# Mutating a minibinder against a DUF1697 domain-containing protein

The target is a DUF1697 domain-containing protein from Actinomycetota.

Target sequence: MTTRIAFLRAVNVGKRRVTSDQLRAVCEDLGYADVGTYINSGNAHFETTGSRASIEQAMGEALEKELGFECTTFVRTLTELKKALSAKPFDVADGDTYFITFLKDPPTAAQKSALEGLSGDIDTLVVLGRDVHWRMHGTSMESALTKRHWEKILGPLSSTSRNTTMLTKLAARLG

Starting binder sequence: MKKSDKKALKKIKKFIKKDIKENGGPDYLLNNIEPTLEYLSMMMKYISEKEARKFLRRVVKGE

Predicted starting complex, target first:
């Protein structure tokens, strides 16, 4: 059994609603232990066995049945999350925002090049494994990137992003 | 901009304000980039990215 964190794509935007109780119930029905949620109902953590891919598939299927909409899920172990947070592939100054965008699969060489090519004056993207490290000068409001930029390279529903401040606090809480 | 586009944009802006409030206010946007990207996508059918981002900044400030 190892600690896993599940990040749900695009929940609680518009009609894509999930409650913490719904998320917890889905995870418990799948047989996961020590289930919790963090900050909101878009992030779950639990103890289980099995592969990243099998957990992502089981969660996605169970959430879609419960919620009535596609709920793509991205899973990392606590060790993987801590490793990603320690990588810090660029300097982050006061006033900057730093996100990690989680992918299901490592991008192809062409996808990696295209993702890193989205970098500009405000946004810097670095691909490490199946994670995109994304620094922006200012807040999310200043970024030049849009949903279409991501979908053109990766297709729909292929990623989800979280602020590293939140991820750092979550990793510290878990252990 | 057409009158029908102005009407559609007004409905989208009202929806966005309600959605942010129901999700706990401005911290929802600051902690989760995906809502920002979705709201921008909705508005950018009708206005520039700059104008859409300006609207979201006003909502975050409580204007």
């Amino acid at each position: 059994m190892t600690t896993r964190i599940a990040f749900l794509r695009a929940v609680n935007v518009g009609k894509r609603r999930v409650t913490s109780d719904q998320l917890r119930a889905v995870c418990e029905d799948l047989g996961y232990a020590d289930v919790g949620t963090y900050i909101n109902s878009g992030n779950a953590h639990f103890e289980t066995t099995g592969s990243r891919a099998s957990i992502e598939q089981a969660m996605g299927e169970a959430l879609e049945k419960e919620l009535g909409f596609e709920c793509t899920t991205f899973v990392r172990t606590l060790t993987e999350l801590k490793k990603a947070l320690s990588a810090k592939p660029f300097d982050v100054a006061d006033g900057d925002t730093y996100f990690i965008t989680f992918l299901k699969d490592p991008p192809t060489a062409a996808q990696k090049s295209a993702l890193e090519g989205l970098s500009g004056d405000i946004d810097t993207l670095v691909v490490l494994g199946r994670d995109v490290h994304w620094r922006m000068h200012g807040t999310s409001m200043e970024s030049a990137l849009t949903k279409r930029h991501w979908e053109k390279i990766l297709g729909p529903l292929s990623s989800t992003s979280r602020n590293t401040t939140m991820l750092t606090k979550l990793a510290a809480r878990l252990g | 901009m057409k009158k029908s586009d102005k009407k559609a944009l007004k409905k989208i802006k009202k929806f966005i304000k309600k959605d942010i409030k129901e999700n706990g206010g401005p911290d929802y946007l600051l902690n989760n980039i995906e809502p920002t990207l979705e709201y921008l996508s909705m508005m950018m059918k009708y206005i520039s990215e700059k104008e859409a981002r300006k609207f979201l900044r006003r909502v975050v400030k409580g204007e």

All structures and binding changes described here are computer predictions, not laboratory measurements.

## Round 1: D to L at position 19, L to S at 40, R to K at 53

Binder D19 contacts target V13 and G14 and forms a salt bridge with R17. Binder L40 has no steady contact, while R53 hydrogen-bonds to the target backbone at S140, S143 and L145.

Predicted affinity decreases, so the starting design remains the current lead. L19 only rests against G14, S40 stays unengaged, and K53 keeps just the S143 bond. The lost polar contacts probably account for the drop.

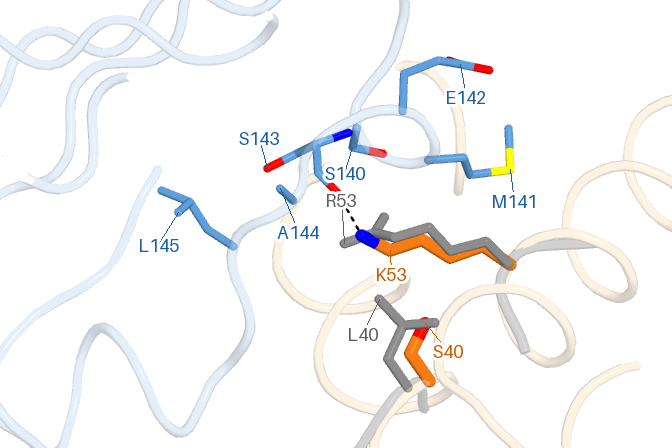
R to K at 53 and L to S at 40 with target S140 to L145; old side chains are gray, new ones orange and target residues blue. Here and below, any dashes link polar atoms that lie close in one sampled model; the description keeps to bonds found in a majority of the models.

## Round 2: Y to I at position 28, M to E at 44

Binder Y28 hydrogen-bonds to the backbone of target N12, and M44 packs against target T146.

The variant is predicted to bind more tightly and becomes the current lead. I28 merely grazes target N40, whereas E44 forms a salt bridge with target R148, the likelier source of the gain.

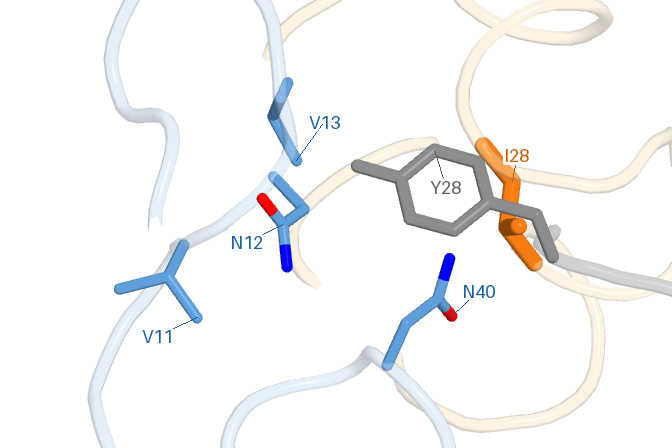
Y to I at 28 with target V11, N12, V13 and N40.

## Round 3: F to Y at position 15, K to R at 18, L to F at 29

Binder F15 lies against target G14, and K18 has no steady partner. L29 packs against target M141, and its backbone bonds to S140.

Predicted affinity increases sharply, and all three mutations are carried forward. Y15 now also reaches target K15, R18 remains unengaged, and F29 keeps only the backbone bond. These modest changes do not explain so large a gain.

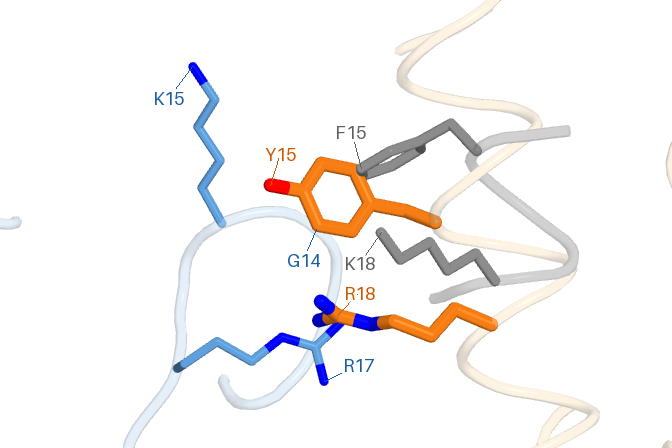
F to Y at 15 and K to R at 18 with target G14, K15 and R17.

## Round 4: N to Q at position 23, T to V at 36, S to A at 41

Binder N23 hydrogen-bonds to target N40, T36 brushes target S140 and M141, and S41 packs against target K147.

The variant ranks about level with the current lead, which stays. Q23 loses the bond, V36 settles against S140, and A41 still meets K147. The effects may be small or may cancel.

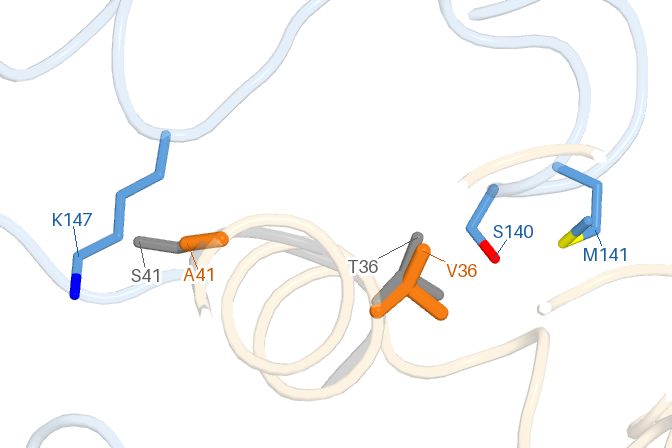
T to V at 36 and S to A at 41 with target S140, M141 and K147.

## Round 5: L to A at position 30, E to R at 34, Y to F at 39

Binder L30 packs against target T139 and pairs backbones with S140. E34 hydrogen-bonds to target A10, T160 and S161. Y39 covers target V13 and G14, bonding to the G14 backbone.

This design is expected to be a much weaker binder and is dropped. A30 scarcely reaches T139, and F39, lacking the hydroxyl, keeps only V13. R34 bonds to the backbone of target V11 but sits near target R162, where like charges probably repel.

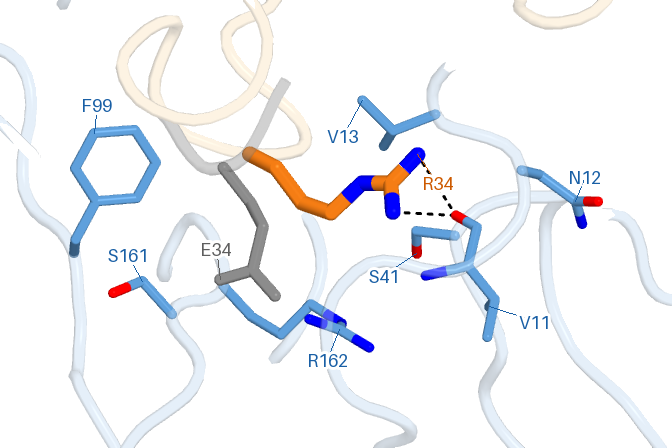
E to R at 34 with target V11 to V13, S41, F99, S161 and R162.

## Round 6: K to R at position 11, Y to F at 39, E to D at 44

Binder K11 sits near the like-charged target K15, Y39 bonds to target G14, and E44 pairs with target R148.

The variant comes out far behind the current lead in the prediction. R11 has no steady contact and D44 preserves the salt bridge, while F39 again loses G14. The missing hydroxyl is the main suspect, though it is not tested alone.

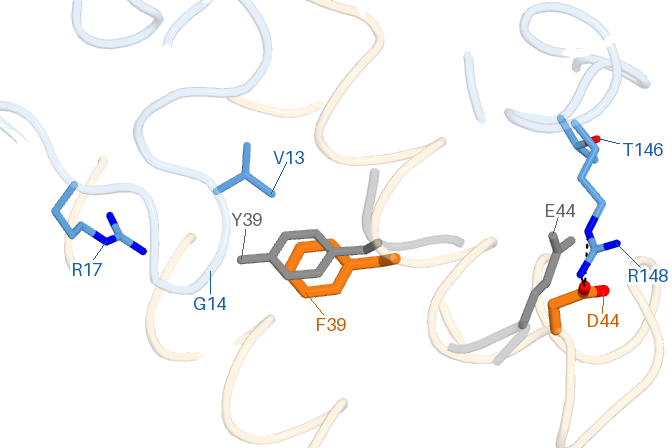
Y to F at 39 and E to D at 44 with target V13, G14, R17, T146 and R148.

## Round 7: R to S at position 18, D to N at 19, E to K at 49

Binder R18 lacks a steady contact, and D19 forms a salt bridge with target R17. E49 packs against target T146 and pairs with R148.

Predicted affinity decreases steeply, and the mutations are discarded. S18 is unengaged, N19 bonds to target G14, and K49 keeps only T146. Both salt bridges disappear, suggesting that these target arginines favor acidic partners.

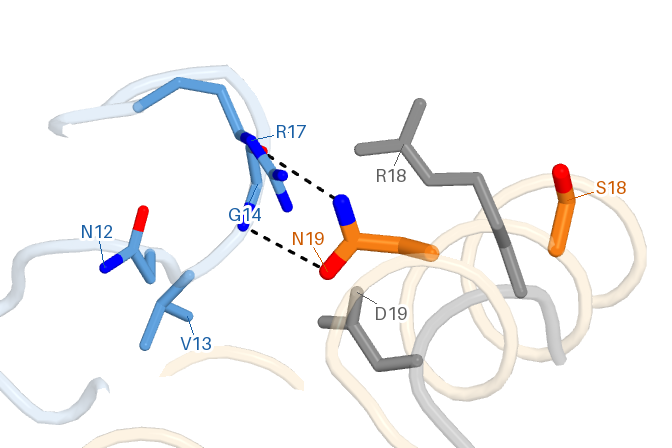
D to N at 19 and R to S at 18 with target N12, V13, G14 and R17.

## Round 8: R to A at position 18, D to E at 19, R to A at 53

Binder R18 has no steady partner, D19 pairs with target R17, and R53 bonds to the target backbone at S143 and L145.

The design ranks far lower than the current lead. A18 makes no lasting contact, and E19 keeps the salt bridge while adding target V13 and G14. A53 only grazes target M141, so the lost arginine hydrogen bonds are the likeliest cause.

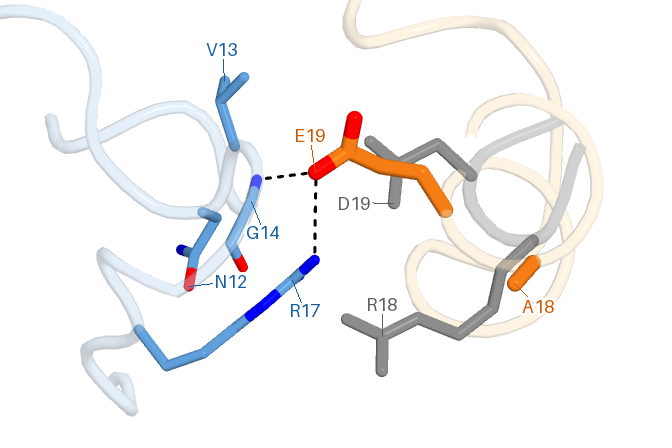
D to E at 19 and R to A at 18 with target N12, V13, G14 and R17.

## Round 9: L to Y at position 30, E to N at 34, E to R at 44

Binder L30 contacts target T139 and S140, E34 bonds to target A10, T160 and S161, and E44 pairs with target R148.

The variant is predicted to bind much more weakly and is set aside. Y30 keeps its contacts and adds target M141, but N34 holds only S161 and R44 finds no steady partner. Removing acids from this basic surface is probably costly.

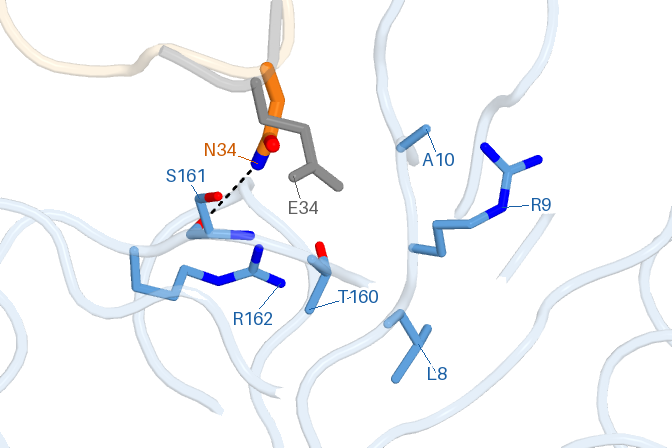
E to N at 34 with target L8 to A10 and T160 to R162.

## Round 10: Y to D at position 15, F to S at 29, E to T at 34

Binder Y15 lies against target G14 and K15, the F29 backbone bonds to target S140, and E34 links target A10, T160 and S161.

Predicted affinity decreases greatly, leaving the current lead in place. The binder shifts, with D15 pairing with target R17 and S29 bonding to target T97 and S140. T34 only packs against A10, apparently unable to replace the longer glutamate's hydrogen bonds.

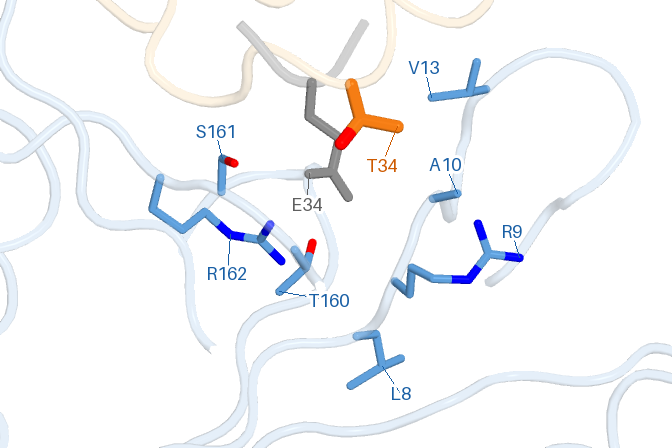
E to T at 34 with target L8 to A10, V13 and T160 to R162.

## Round 11: E to K at position 49, R to Q at 57

Binder E49 contacts target T146 and pairs with R148. R57 packs against target M141 and bonds to its backbone.

A much weaker binder is expected, and neither mutation is kept. Both new residues retain the packing but lose the polar interaction. As in round 7, a lysine near R148 is plausibly unfavorable.

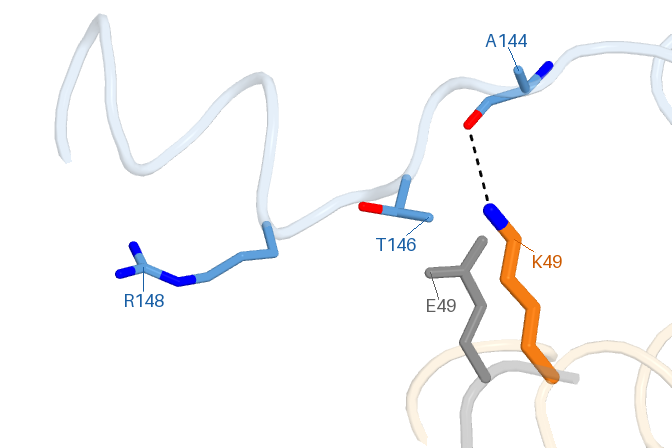
E to K at 49 with target A144, T146 and R148.

## Round 12: Y to L at position 15, F to M at 29, L to K at 37

Binder Y15 touches target G14 and K15, the F29 backbone bonds to target S140, and L37 packs against target W134 and T146.

The prediction puts this variant far behind the current lead. L15 keeps only G14, and M29 brushes target F99 and S140. K37 gives up its packing and just reaches target K147, suggesting that a positive charge suits this partly hydrophobic site poorly.

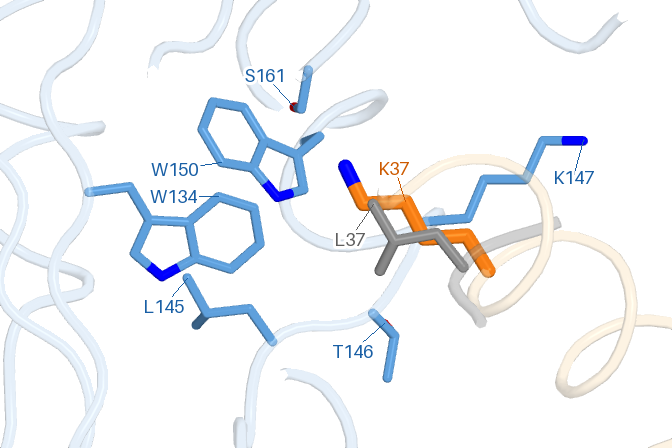
L to K at 37 with target W134, L145 to K147, W150 and S161.

## Round 13: L to P at position 30, Y to L at 39, R to W at 57

Binder L30 contacts target T139 and S140. Y39 and R57 bond to the target backbone at G14 and M141, respectively.

The design ranks far lower and is not kept. P30 preserves its contacts and adds M141. L39 and W57 pack against target V13 and M141 but lose their hydrogen bonds, which packing alone seems not to replace.

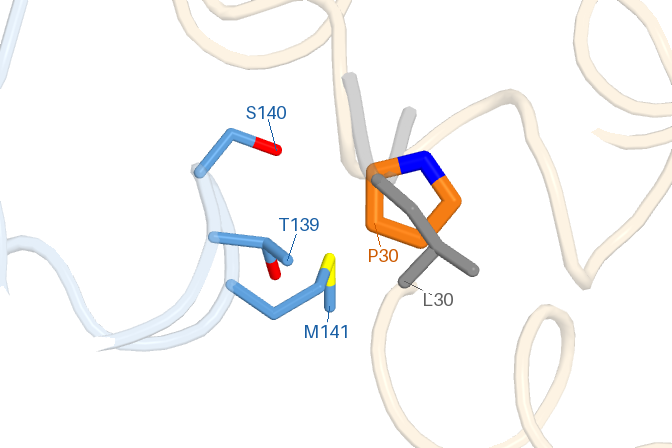
L to P at 30 with target T139, S140 and M141.

## Round 14: N to Q at position 23, S to A at 41

Binder N23 bonds to target N40, and S41 rests against target K147.

Predicted affinity is essentially unchanged, and the current lead stands. Q23 only skims N40, while A41 retains K147, so the serine hydroxyl appears dispensable. Comparison with round 4 suggests that V36 matters little there.

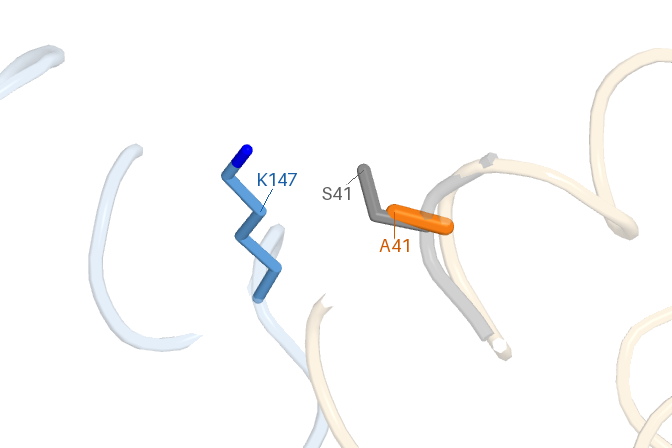
S to A at 41 with target K147.

## Round 15: N to Q at position 23, I to Y at 28, T to V at 36

Binder N23 bonds to target N40, I28 has no steady contact, and T36 lightly touches target S140 and M141.

The variant comes out ahead in the prediction and becomes the current lead. Q23 bonds to the N40 backbone, while V36 remains marginal. Round 4 also contains both, which hints at the restored Y28, although that round differs at position 41 too. Y28 makes no steady target contact, so the cause remains unclear.

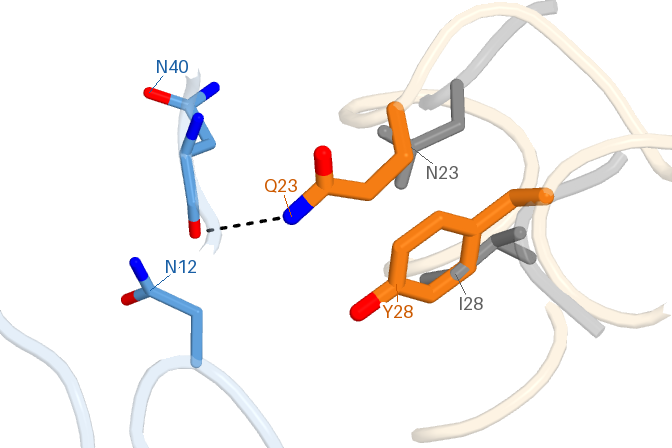
N to Q at 23 and I to Y at 28 with target N12 and N40.

## Round 16: Y to L at position 39, E to P at 44, R to K at 53

Binder Y39 contacts target V13 and G14, E44 pairs with target R148, and R53 bonds to the target backbone from S143 to L145.

The variant ranks far lower and is discarded. The model cannot place it reliably, so its contacts are unknown. Several polar anchors change together, and proline may also disrupt the binder's third helix.

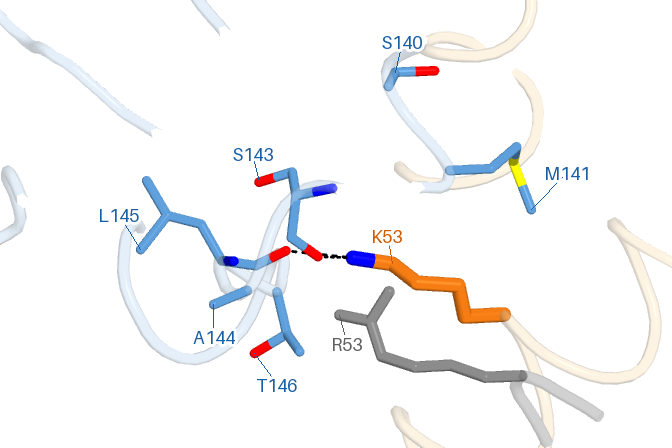
R to K at 53 with target S140, M141 and S143 to T146.

## The final design

The round 15 design is the best overall, with a confidently modelled interface and much higher predicted affinity than the start. It carries binder Y15, R18, Q23, F29, V36 and E44.

Final sequence: MKKSDKKALKKIKKYIKRDIKEQGGPDYFLNNIEPVLEYLSMMEKYISEKEARKFLRRVVKGE

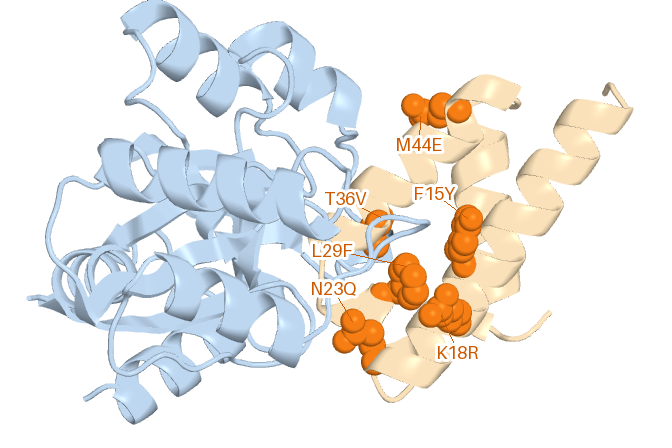
The final complex, with the target pale blue, the binder pale orange and side chains that differ from the start as orange spheres.

## What the predictions favor

Because mutations come in groups, these preferences are inferences. The predictions favor acids facing the target's basic residues: binder D19 and E22 toward R17, E34 toward R162, E38 toward R9 and K147, and E44 and E49 toward R148. Glutamate at 34 also bonds to target A10, T160 and S161, and every variant replacing it ranks far lower.

They also favor side chains that hydrogen-bond to the target's loop backbone: binder Y39 to G14, R53 to S143 through L145, and R57 to M141.

Hydrophobic packing comes from binder I33 against target F99, W134 and M136, L37 against W134, and L56 against M141, though I33 and L56 are never varied. Binder Y15 and F29 arrive with the largest predicted gain, without a clear explanation, while positions 23 and 41 tolerate conservative changes.

The changes to avoid are positive charge at binder positions 34, 37, 44 or 49, purely nonpolar residues at 39, and loss of arginine at 53 or 57.